# Editing a minibinder against a Saccharothrix DUF2795 domain-containing protein

Target sequence (possibly one domain of the protein): MPEPTVRDHLRDCLAEVAFPASRNTLLDAAIGHGDPTAVQALREIPKRDYADLSAVFAAVSAEDPGA

Starting binder, 93 residues: SSELYRAFFDAYRFAVDRGMSADDAKRAFGKSYGEMLALIENRDDSDDDDDRWIFRRIVERLKRDLKENGLDDGDLFDFFDREFDDLERKLFR

The two are predicted to dock like this:
Amino acid sequence: MPEPTVRDHLRDCLAEVAFPASRNTLLDAAIGHGDPTAVQALREIPKRDYADLSAVFAAVSAEDPGA
Amino acid sequence: SSELYRAFFDAYRFAVDRGMSADDAKRAFGKSYGEMLALIENRDDSDDDDDRWIFRRIVERLKRDLKENGLDDGDLFDFFDREFDDLERKLFR
């Protein structure tokens, strides 16, 4: 199975984020949740605005496609 | 790093001395220490300003966690501000 735990972490941390959102807004939400897994994943995606959660997932998967 | 551990240990001891239970303090400080350690260990030299911003957000989260555990102490937060500002200057240029 793919690694749903990273996506689960992101979904939980970003559930109340208003999109579109910058990477730093996403990071701040994950830091507010105290979720190192989400913070680590979001540090690695490009510094741009993301239209929705699916765009975030795509960017995270592109940084770690072997997972 | 040893400086990160020392700063968090000193802050932890100060919080316990101000009345936070050791278990609550371990949980709150351990969470934030783990985040800081991951930040430093995954550091990219080209992103020092980005990592500095993340560092500051983690410190603010730690303060909120302490308030949520009933420890809203101005002297403690003044100590945190001094210790973590000093640590920030040593870690990021």

The site on the DUF2795 protein comprised helical residues R23, N24, L27, D28, I31, G32, H33, P36, V39, Q40 and R43, plus loop residues G34, D35 and K47. All structures and binding effects here were computed and would need confirming by experiment. Each mutant was built on, and compared with, the best binder so far, called the working design.

## E35L

Binder E35, in helix 2, had no assignable contacts because the starting design could not be placed reliably on the target. Swapping in E35L gave a far stronger predicted binder, which became the working design. L35 lay against target I31, G34, D35 and P36. Leucine probably suited this largely nonpolar patch, where glutamate would have buried a negative charge near target D35.

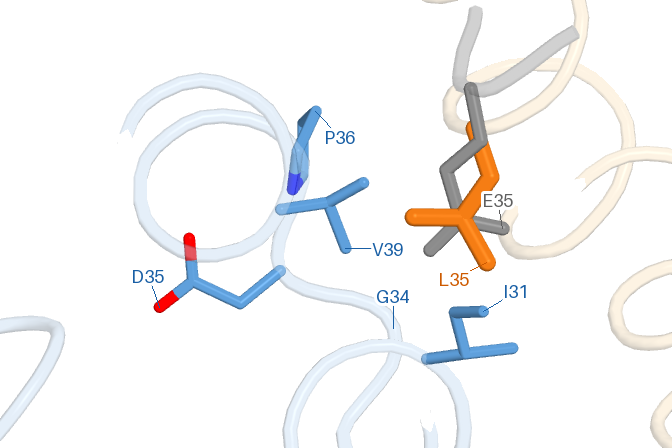
E35L near target I31, G34, D35 and P36, with the old side chain gray, the new one orange and target residues blue. Only one of the repeated predictions is pictured each time, with dashes for its possible hydrogen bonds; the discussion ignores those that don't recur across predictions.

## D50S/R57I

In binder helix 3, D50 formed a salt bridge with target R23 and touched K47, while R57 paired with target D28 and touched I31. The pair of edits greatly weakened the predicted interaction and was dropped. S50 hydrogen-bonded to target R23, and I57 retained only the I31 contact. Binder R61 turned from the target backbone to D28. Losing both original charge pairs was the likely cost, though their shares could not be separated.

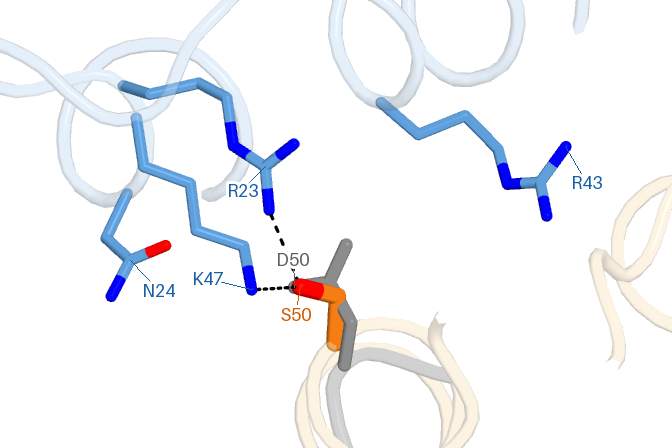
D50S with target R23, N24, R43 and K47.

## D50E/D86A

Binder D50 was paired with target R23, whereas D86, in helix 4, made no lasting contact. Predicted binding held steady, and the working design stayed. E50 preserved the salt bridge and A86 remained off the interface, suggesting that either acid could serve target R23.

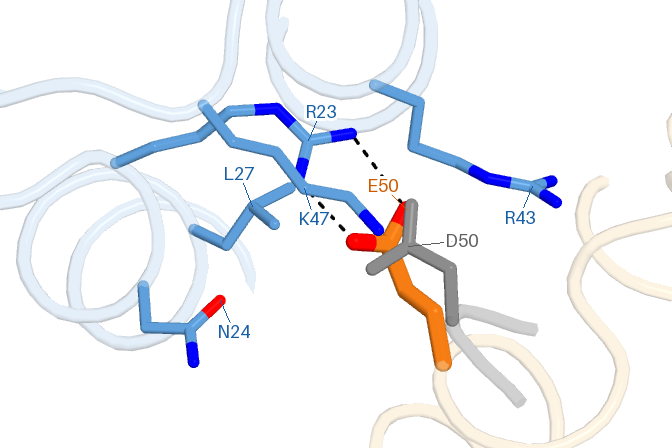
D50E with target R23, R43 and K47.

## D50Q/I58L

Binder D50 supplied the charge opposite target R23, and I58 only grazed target I31. Against the working design, this mutant lost on predicted affinity and was set aside. Q50 hydrogen-bonded to target R23 and N24. L58 settled against target I31, while binder L35 lost its contacts with I31 and D35. Either the missing charge or the disturbed leucine could have been responsible.

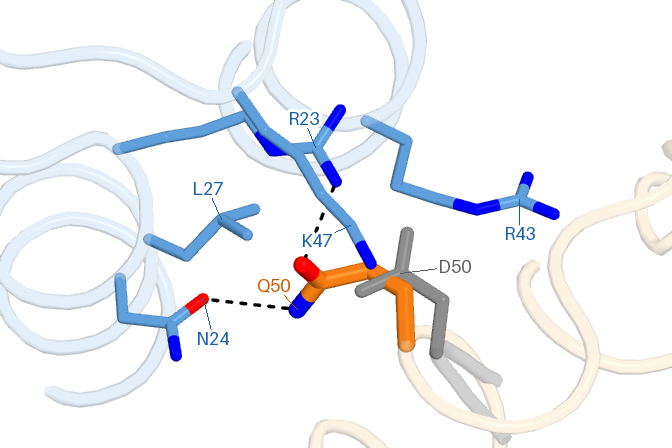
D50Q with target R23, N24 and R43.

## D51N/R61S

In binder helix 3, D51 formed a salt bridge with target R43, and R61 lay against target I31 and G32, hydrogen-bonding to their backbone. The model indicated a stronger interface, and both edits entered the working design. N51 held target R43 through a hydrogen bond. S61 only brushed the target, and binder K31 took up a bond to the G32 backbone. Removing the bulky arginine may have made room for that lysine, but neither edit was tested alone.

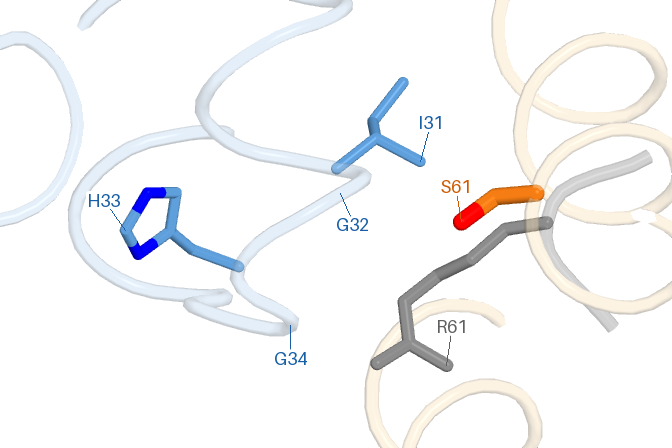
R61S with target I31, G32, H33 and G34.

## W53T/I54F

Binder W53 covered target N24, L27 and D28, and I54 rested against target R43. Swapping in W53T/I54F left a weaker predicted binder, which was discarded. T53 made no lasting contact, while F54 reached target I31, V39 and R43. Threonine probably could not replace tryptophan's broad surface, although the phenylalanine may also have fitted poorly.

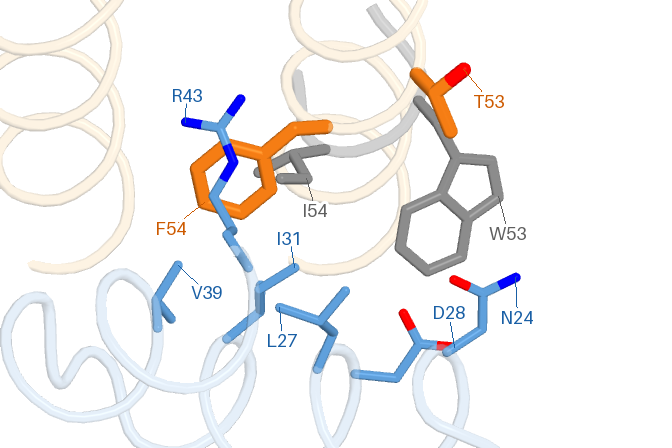
W53T/I54F with target N24, L27, D28, I31, V39 and R43.

## L35H/I54F

Binder L35 occupied the patch around target I31 and P36, and I54 touched target R43. These edits greatly weakened the predicted interaction and were not kept. H35 retained leucine's partners and hydrogen-bonded to the target I31 backbone, while F54 again reached I31 and V39. The longer contact list did not explain the loss. Burying a polar ring may have been costly, but I54F could have contributed.

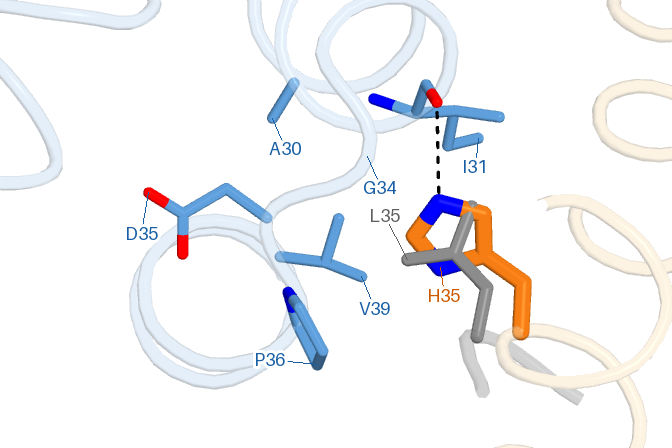
L35H with target I31, G34, D35 and P36.

## L35K

Binder L35 sat against target I31, G34, D35 and P36. Predicted binding deteriorated sharply with lysine, so leucine stayed. The mutant no longer had a dependable placement on the target. Despite the nearby target D35, this patch apparently accepted a positive charge no better than the original negative one.

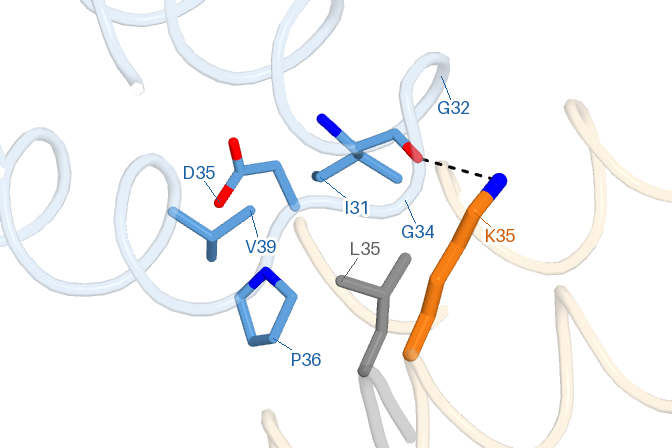
L35K with target I31, G34, D35 and P36.

## N42T

Binder N42, in helix 2, touched target Q40 and made a backbone hydrogen bond with target R43. The mutant tied with the working design on predicted affinity and was not adopted. T42 kept those contacts and added hydrogen bonds to both residues. Such bonds may have done little more than replace bonds to water.

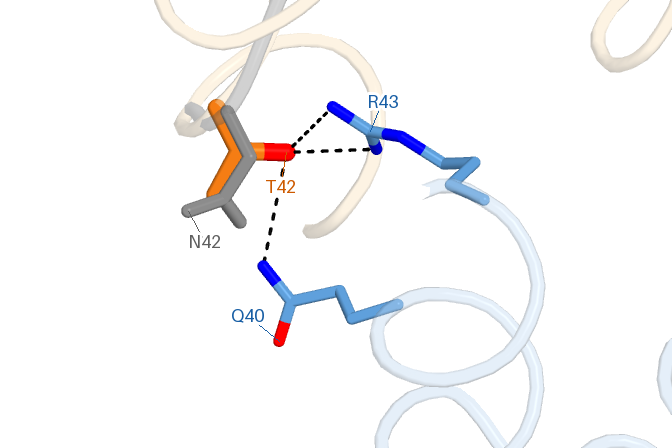
N42T with target Q40 and R43.

## R43A

The binder's own R43, in helix 2, only skimmed the target's R43. The modelled interface was about as strong with alanine, and the edit was left out. A43 was equally peripheral. Binder S46 lost its hydrogen bond to target R43, and binder D45 moved away from the like-charged target E44, changes that were either minor or offsetting.

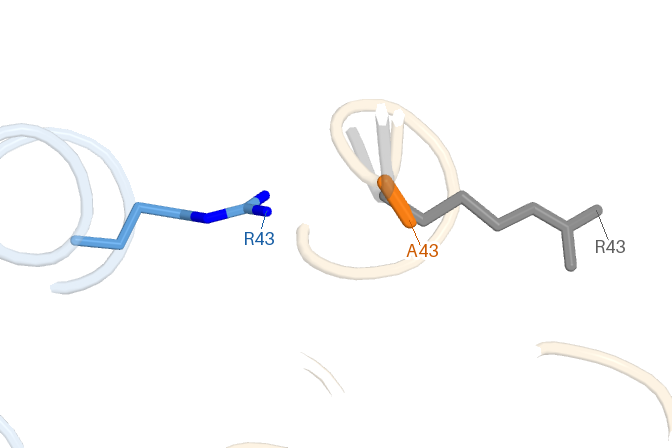
Binder R43A beside target R43.

## G34R

Binder G34, in helix 2, made only glancing contact with target P36. Swapping in G34R left an equally good predicted binder, so the working design stood. R34 also just brushed target P36, suggesting that the long side chain had room but no useful partner.

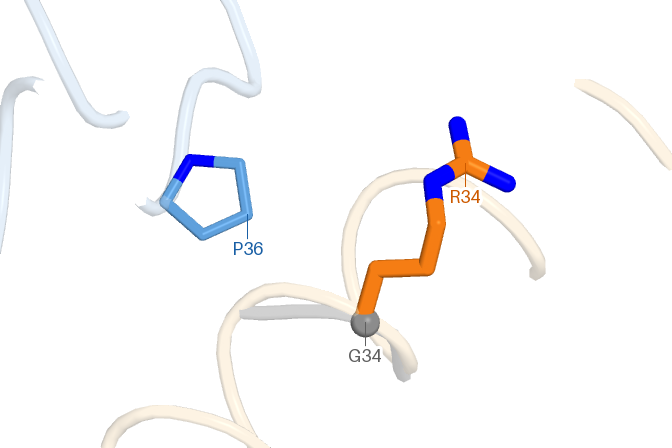
Binder G34R beside target P36.

## N42S/S46A

Binder N42 contacted target Q40 and R43, and S46, in a loop, hydrogen-bonded to target R43. The edits left the predicted interaction essentially unchanged and were not retained. S42 bonded to target R43, while A46 made no lasting contact. The loop's hydrogen bond again appeared dispensable.

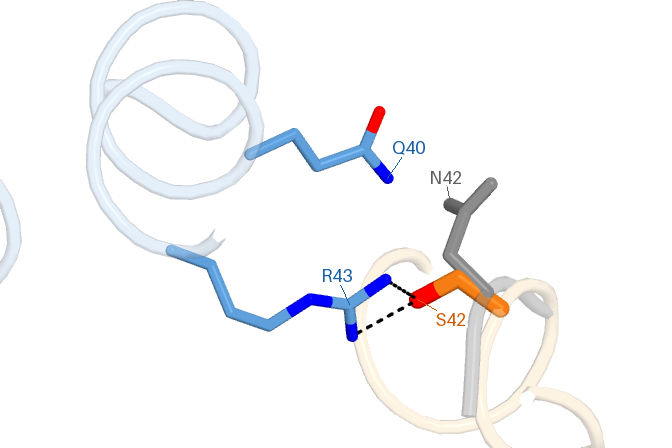
N42S with target Q40 and R43.

## L35R/S46D

Binder L35 filled the patch beside target I31, and S46 bonded to target R43. Predicted binding fell steeply, and the mutant was dropped. No reliable binding arrangement emerged. The resemblance to L35K pointed to the charge at position 35, though S46D was never tested separately.

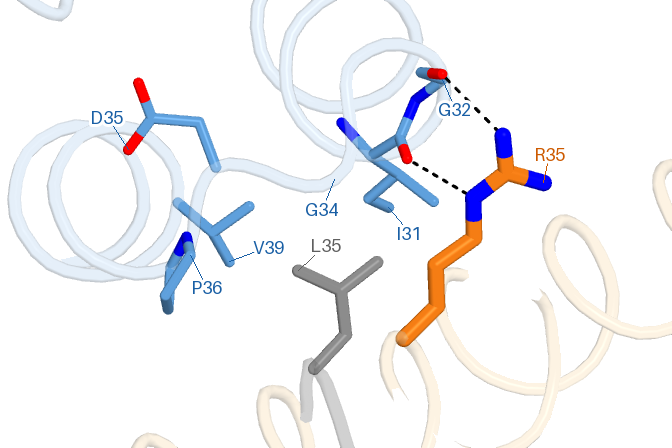
L35R with target I31, G34, D35 and P36.

## K31R/L35I

In binder helix 2, K31 bonded to the target G32 backbone and touched G34, while L35 contacted target I31, G34, D35 and P36. This mutant lost to the working design on predicted affinity and was set aside. R31 kept the G34 contact without the hydrogen bond, and I35 exchanged target D35 for V39. The missing bond or isoleucine's different branching may have mattered, even though charge and hydrophobicity were conserved.

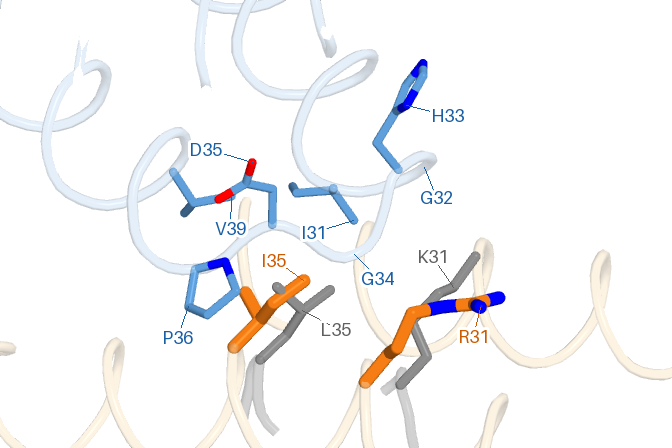
K31R/L35I with target I31, G32, G34, D35, P36 and V39.

## G34R/D50E

Binder G34 grazed target P36, and D50 at this stage formed salt bridges with target R23 and K47. The model indicated a stronger interface, and this mutant became the working design. R34 lightly touched target G34 and P36. E50 bridged target R23 and R43 and lay along the latter.

Both edits had appeared in earlier ties, G34R alone and D50E alongside D86A. Possibly D51N had since freed target R43 to pair with the longer glutamate, but a contribution from R34 could not be excluded.

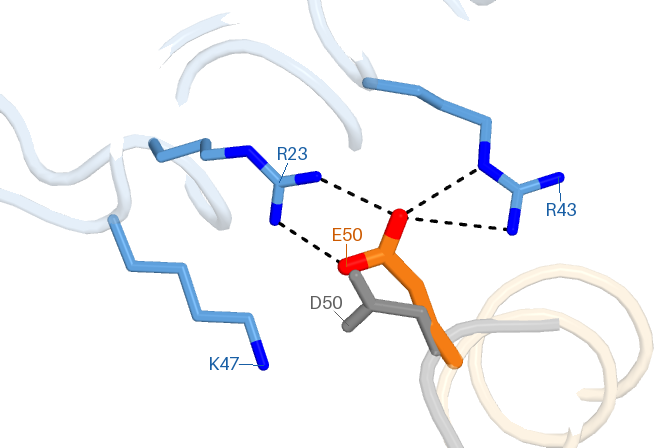
D50E with target R23, R43 and K47.

## R43P/D48A

Neither binder R43 nor D48, in helix 3, had a lasting target contact. Swapping in R43P/D48A left predicted binding about the same, and the edits were not kept. Both new residues stayed clear of the target, which probably explained the tolerance. Elsewhere, binder D47 gained a salt bridge with target K47, and binder N42 lost a hydrogen bond to target Q40.

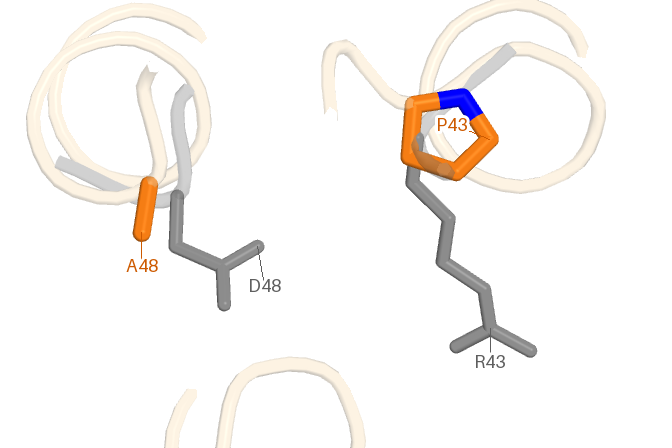
R43P/D48A, with no target residue close enough to be drawn.

## The final design

The best design overall carried G34R/E35L/D50E/D51N/R61S. It had a confidently modelled interface and was predicted to bind far better than the start.

Final sequence: SSELYRAFFDAYRFAVDRGMSADDAKRAFGKSYRLMLALIENRDDSDDDENRWIFRRIVESLKRDLKENGLDDGDLFDFFDREFDDLERKLFR

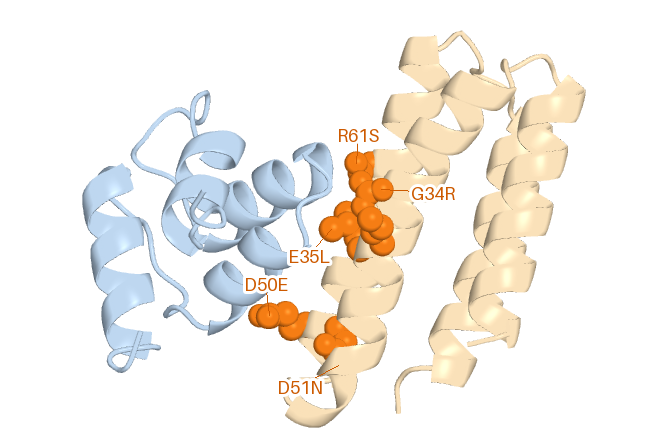
The final complex, with the target pale blue, the binder pale orange and side chains that differ from the start as orange spheres.

## What this target wants from a binder

Above all, the predictions favored leucine at binder position 35, against target I31, G34, D35 and P36. Charged residues there accompanied the loss of a reliable placement, and mutants containing histidine or isoleucine also fared worse.

On binder helix 3, they favored an acid at 50, finally a glutamate between target R23 and R43, with N51 and I54 also meeting R43. The preferred designs kept a large aromatic, W53, over target N24 and L27, and a positive R57 opposite target D28. Binder K31 bonded to the target G32 backbone once a small serine occupied position 61. These preferences came from paired edits and were less certain.

Binder positions 42, 43, 46, 48 and 86 tolerated some substitutions without predicted gain. The predictions argued against neutralizing binder positions 50 and 57, shrinking W53, or treating extra contacts as proof of a better fit.